A tryptophan set in a loop is the most distinctive residue of this site on a phosphotyrosine protein phosphatase I domain-containing protein from Eubacteriales. Every structure and outcome here is computed, and none is measured.

Target: MRIVFVCTGNTCRSPMAEGLARGILGADIQVESAGLAAWEGEPAAAQAVQVLKEKGIDLTSHQARLARREILASADWIIPMTGAHEVQLKGAFPEFAAKIKRLGRWAGDGKDQDIPDPWGGSVERYRRCAEDMEALLHKVKASLEGRH

Our first running best is a 75-residue minibinder that faces the target with helices 1 and 3: SEEHDKRLGALIIEAQRLRKRALELSEEYRRDPAKARARRQERFAAVIKLNFAGDVAGLERLIAETKAELERVEQ

## Candidate 1

Problem: Binder D5 lies against target R69 and E70, and K20 against target W39. Binder N51 touches target L66 and hydrogen-bonds with A67 and R69. Does D5→E/K20→R/N51→D do anything to binding?

Solution: Yes, it weakens predicted binding. No reliable pose emerges, and we cannot separate the three replacements.

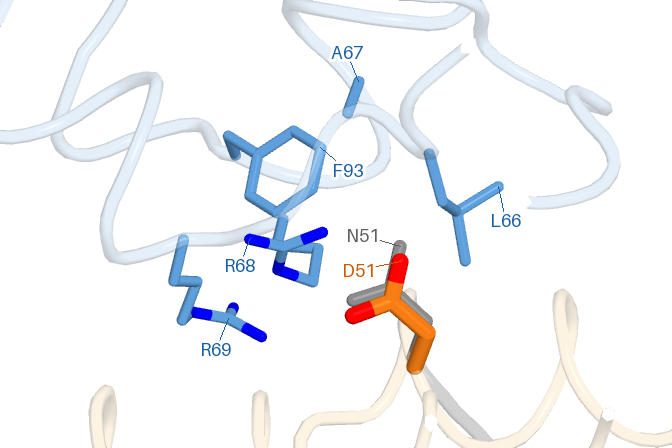
N51→D on the earlier pose near target L66, A67 and R69, with the old side chain gray, the new orange and target residues blue. In every panel, a dashed line is a polar contact in that particular model; the text follows the consensus of the predictions, so the two can differ.

## Candidate 2

Problem: Binder Q16 rests on target E40 and hydrogen-bonds to the backbone of A38 and E40. What would you expect from Q16→R?

Solution: Expect weaker binding. The pose becomes uncertain, perhaps because arginine is too long to fit against this loop.

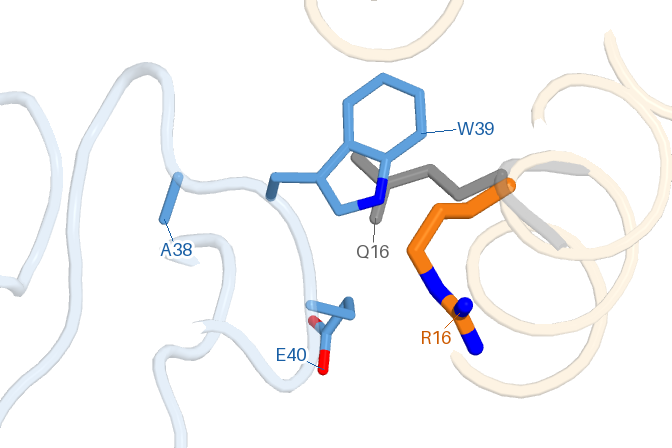
Q16→R on the earlier pose, beside target A38, W39 and E40.

## Candidate 3

Problem: Binder K20 leans on target W39. Is binding lost with K20→I?

Solution: Yes, predicted binding declines, with no dependable pose. Lysine's flexible chain may lie along the ring in a way that branched isoleucine cannot.

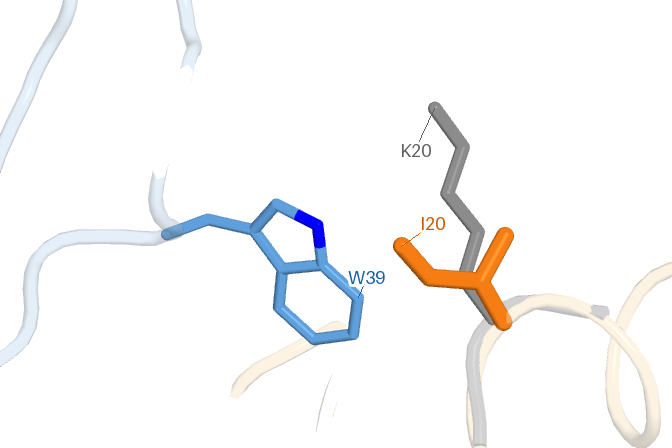
K20→I on the earlier pose, beside target W39.

## Candidate 4

Problem: Binder Q16 holds the target's A38–E40 loop, and R43 has no steady partner. Binder F52 touches target L36, A92 and F93, and its backbone bonds to R69. Does Q16→G/R43→F/F52→V change binding?

Solution: Yes, it greatly strengthens predicted binding, and this becomes the running best. The pose shifts: G16 grazes target W39, F43 packs against it, and V52 meets target Q88 and G91. Binder D5 gains a salt bridge to target R69. Two smaller side chains and a new aromatic contact may let the helices settle better, but no single replacement can claim the credit.

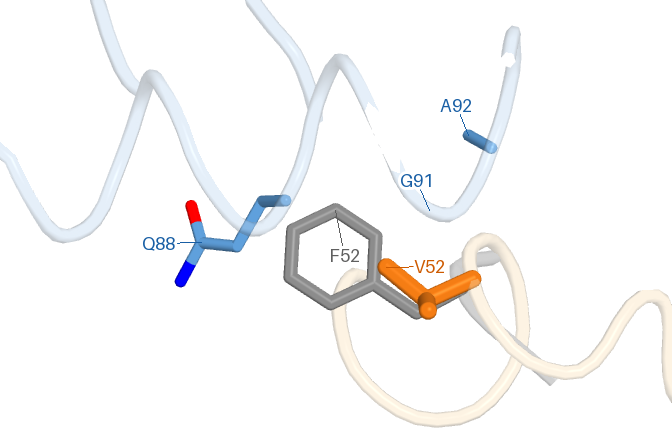
F52→V near target Q88, G91 and A92, with the old binder laid onto the new pose.

## Candidate 5

Problem: Binder I48 now nestles among target T8, L36, A37 and Q88. What should follow from I48→G?

Solution: Expect much weaker binding. The model finds no convincing pose. Glycine probably empties a central hydrophobic contact and may loosen helix 3.

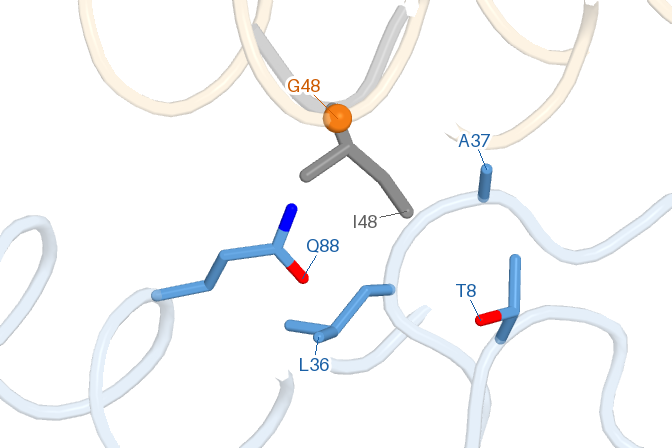
I48→G among target T8, L36, A37 and Q88.

## Candidate 6

Problem: Binder I13 touches target E40 and L66, G16 skims W39, and Q41 meets W119. Is binding lost with I13→L/G16→P/Q41→E?

Solution: Yes, predicted binding falls sharply and the pose is unresolved. Proline within a helix is a natural suspect, though it is not tested alone.

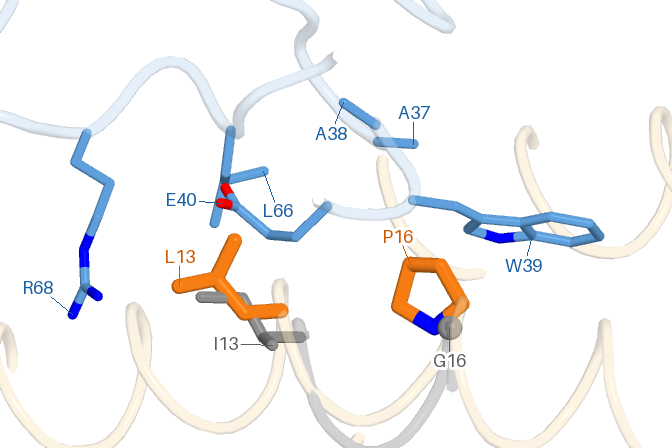
I13→L/G16→P on the earlier pose, near target W39, E40 and L66.

## Candidate 7

Problem: Binder D5 forms a salt bridge with target R69, close to the like charge of E70. Does D5→E do anything at all?

Solution: Yes, it weakens predicted binding. E5 keeps the bridge and no longer sits close to E70, so the contacts do not explain the decline.

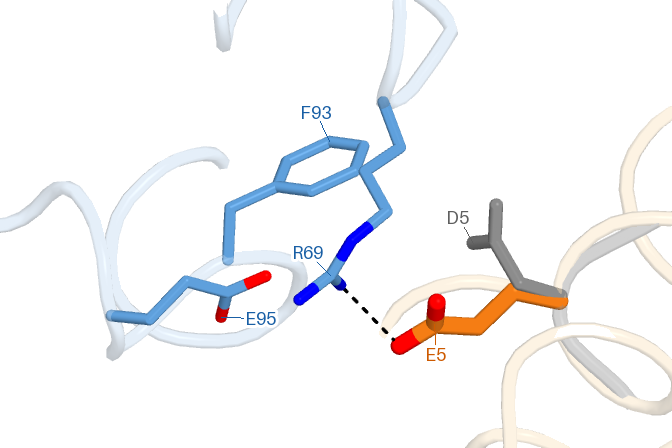
D5→E near target R69, F93 and E95.

## Candidate 8

Problem: Binder D5 pairs with target R69, K6 brushes R68, and V47 rests on A37. What would you expect from D5→E/K6→R/V47→M?

Solution: Expect far weaker binding, with no trustworthy pose. D5→E is unfavorable alone, but this candidate cannot apportion the rest.

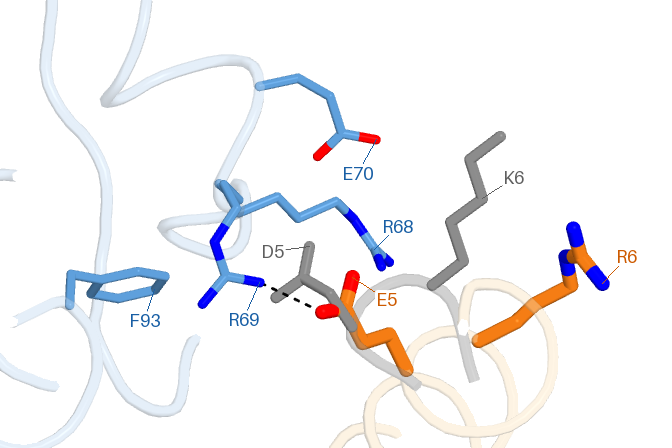
D5→E/K6→R near target R68, R69 and E70.

## Candidate 9

Problem: Binder V47 sits on target A37. Is binding lost with V47→M alone?

Solution: Yes, predicted binding drops steeply, and the binder cannot be placed reliably. Methionine may be too long for this spot, which could also account for candidate 8.

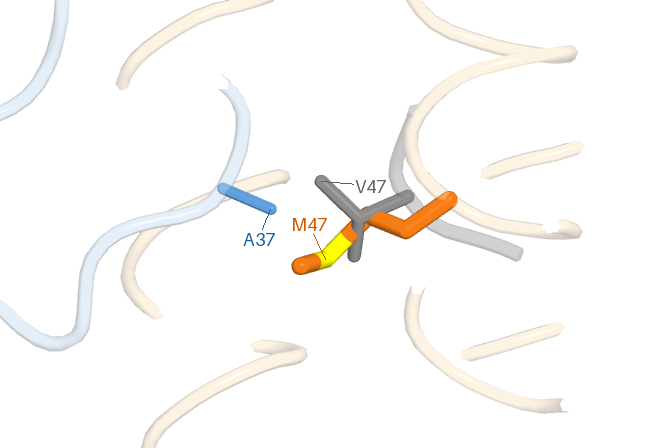
V47→M beside target A37.

## Candidate 10

Problem: Binder G9 hardly reaches target L66 and R68. Does G9→E affect binding?

Solution: Yes, it strengthens predicted binding and joins the running best. E9 lies against both residues and hydrogen-bonds to the backbone of target R69. A polar side chain plausibly fills a gap along this arginine-bearing loop.

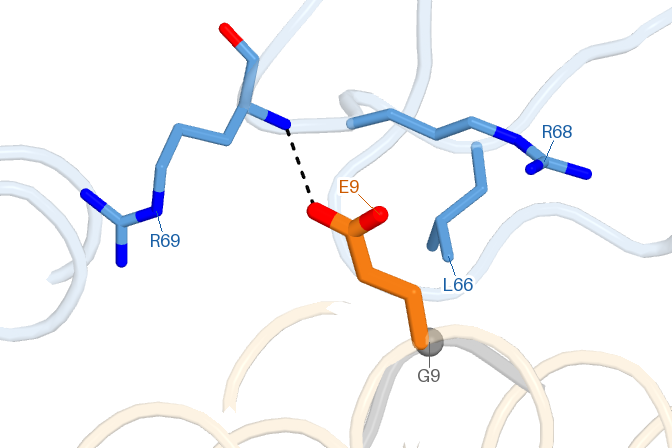
G9→E beside target L66, R68 and R69.

## Candidate 11

Problem: Binder E9 now touches target L66 and R68 and bonds to R69. What should E9→M do?

Solution: Expect much weaker binding. M9 retains only the L66 contact, suggesting that a long nonpolar chain is a poor partner for the two arginines.

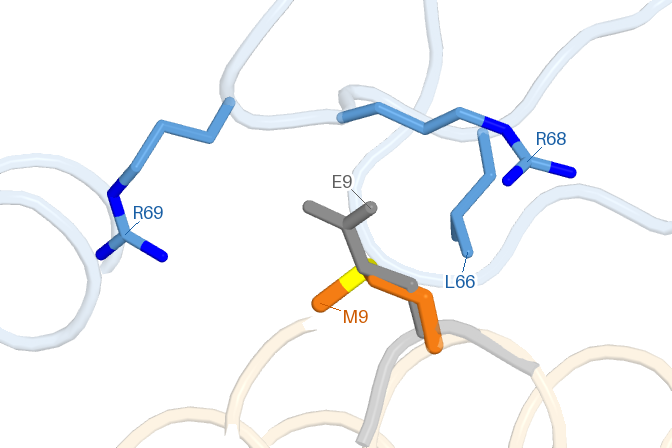
E9→M beside target L66, R68 and R69.

## Candidate 12

Problem: Binder F44 covers target T8, G9, A37 and W39. Is binding lost with F44→N?

Solution: No, predicted binding improves, and N44 is carried forward. It touches only target T8 and A37. Binder V47 also leaves A37, and K20 loses a salt bridge to target E42. A small polar residue may fit more easily, but the contacts alone do not explain the gain.

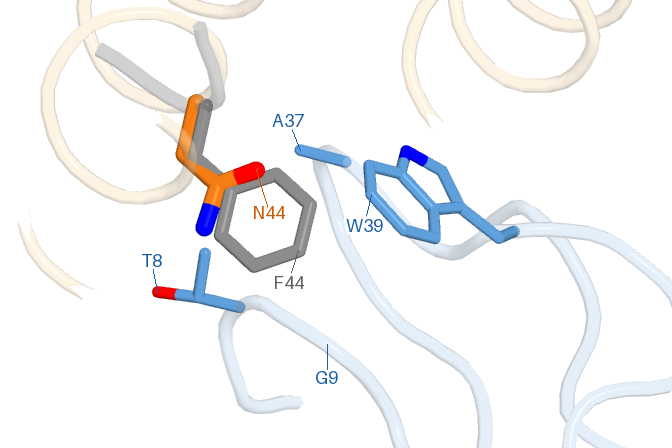
F44→N near target T8, G9, A37 and W39.

## Candidate 13

Problem: Binder R40 touches target W39 and W119 and forms a salt bridge with E42. Does R40→L change binding?

Solution: Yes, it weakens predicted binding. Leucine keeps both tryptophan contacts but cannot pair with E42. Binder K20 takes up that bridge, while F43 leaves W39. Arginine probably suits the spot by supplying both packing and charge.

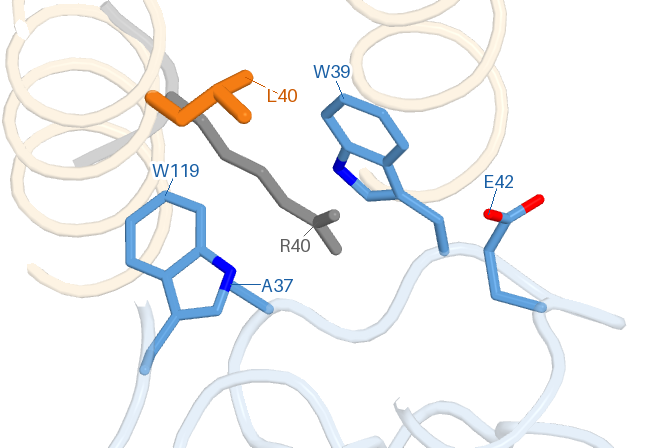
R40→L near target W39, E42 and W119.

## Candidate 14

Problem: Binder D5 pairs with target R69, K20 rests on W39, and N51 grazes L36 and A92. What would you expect from D5→L/K20→H/N51→S?

Solution: Expect far weaker binding, with no settled pose. Leucine cannot form the salt bridge, but any of the three may contribute.

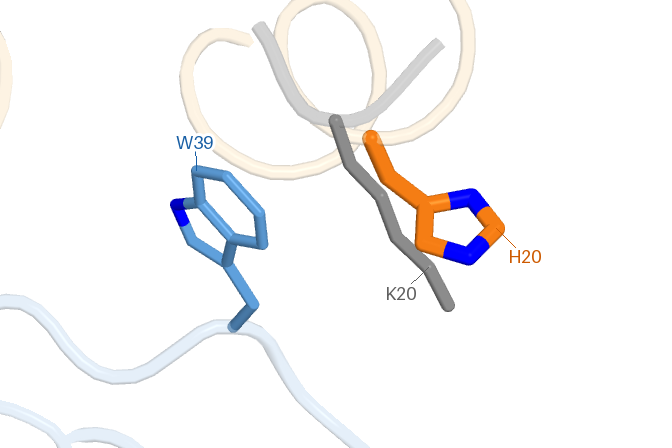
K20→H on the earlier pose, beside target W39.

## Candidate 15

Problem: Binder K20 and R40 both meet target W39, with R40 also reaching W119 and E42. Binder N44 touches target T8 and A37. Is binding lost with K20→L/R40→L/N44→V?

Solution: Yes, predicted binding falls heavily and the pose is uncertain. The individual shares are unknown, but neither position 20 nor 40 can now offer target E42 a positive charge.

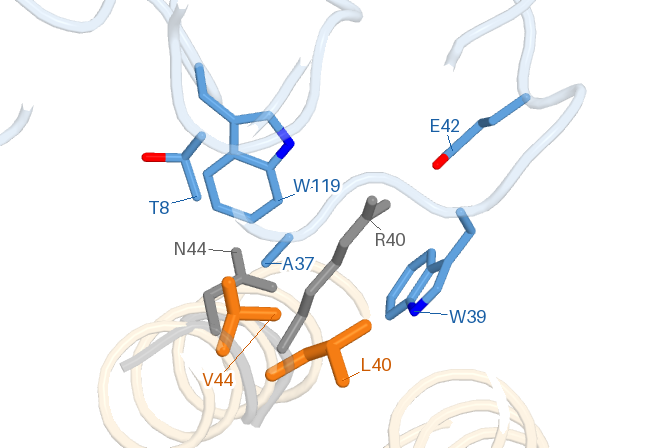
R40→L/N44→V near target T8, A37, W39, E42 and W119.

## Candidate 16

Problem: Binder R37 lies against target W119 and G120. Does R37→K do anything at all?

Solution: Not really, it is predicted to be neutral, so R37 stays. Lysine keeps the W119 contact and trades G120 for a hydrogen bond to the W119 backbone. Either long basic chain seems to serve.

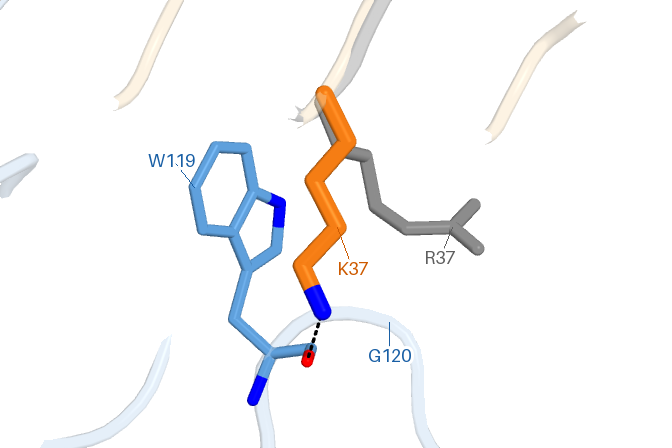
R37→K beside target W119 and G120.

## Candidate 17

Problem: Binder E9 contacts target L66, R68 and the R69 backbone. What would you expect from E9→T?

Solution: Expect roughly unchanged binding, and E9 remains. T9 touches only R68, so neither the negative charge nor the hydrogen bond appears essential. Both favored residues here are polar and lie against R68, unlike glycine and methionine.

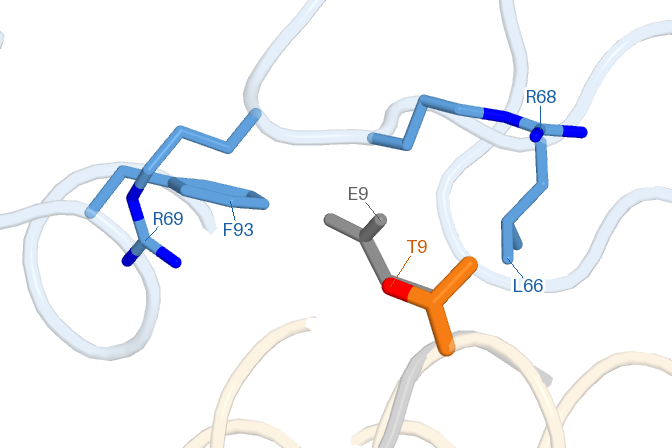
E9→T beside target L66, R68 and R69.

## Candidate 18

Problem: Binder G16 only skims target W39. Is binding lost with G16→E?

Solution: Yes, predicted binding declines. E16 touches target A37 and W39 and hydrogen-bonds to the latter. Binder L23 also reaches W39, but R19 and F43 lose it. The added side chain may displace better partners of the ring.

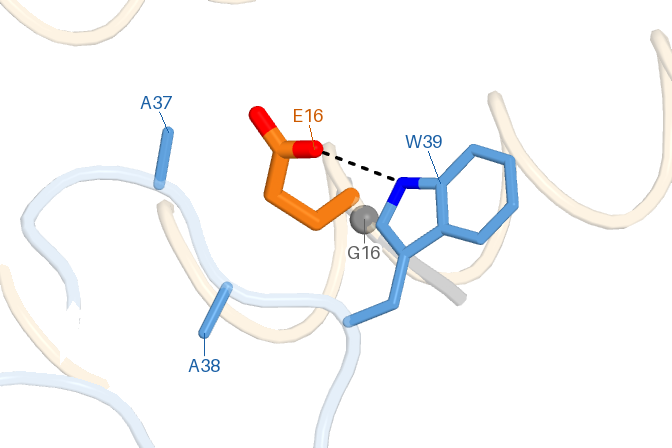
G16→E beside target A37, A38 and W39.

## What this target wants

The best design overall is candidate 12, which carries G9→E/Q16→G/R43→F/F44→N/F52→V. It has a confidently modelled interface and is predicted to bind far better than the start.

Final sequence: SEEHDKRLEALIIEAGRLRKRALELSEEYRRDPAKARARRQEFNAAVIKLNVAGDVAGLERLIAETKAELERVEQ

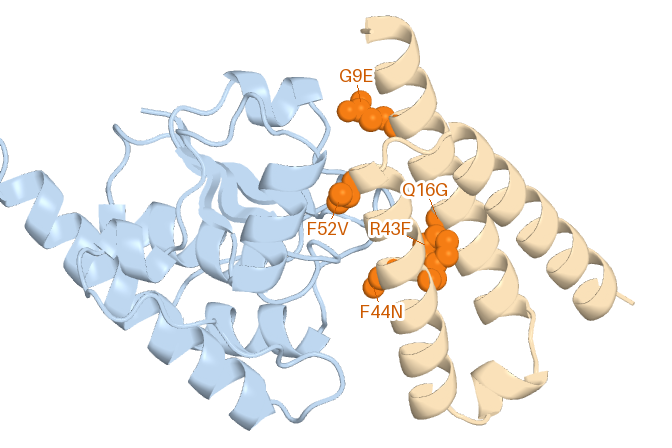
The final complex, with the target pale blue, the binder pale orange and the side chains that differ from the start as orange spheres.

The predictions favor surrounding target W39 with binder R19, K20, R40 and F43, while glycine at 16 leaves room. Binder R40 also pairs with target E42 and joins Q41 and a long basic residue at 37 against target W119.

Farther along helix 3, they favor hydrophobic I48 on target L36, A37 and Q88, with modest neighbors: N44, V47 and V52, the last tested only in combination. On helix 1, they favor aspartate at 5 for target R69 and a polar residue at 9, glutamate or threonine, against R68, while I12 and I13 cover target L66.

They argue against stripping the side chain from binder position 48, lengthening 5 or 47, placing arginine or glutamate at 16, and putting hydrophobic replacements at 9, 20 or 40. More contacts do not always mean stronger predicted binding, as F44 and E16 both show.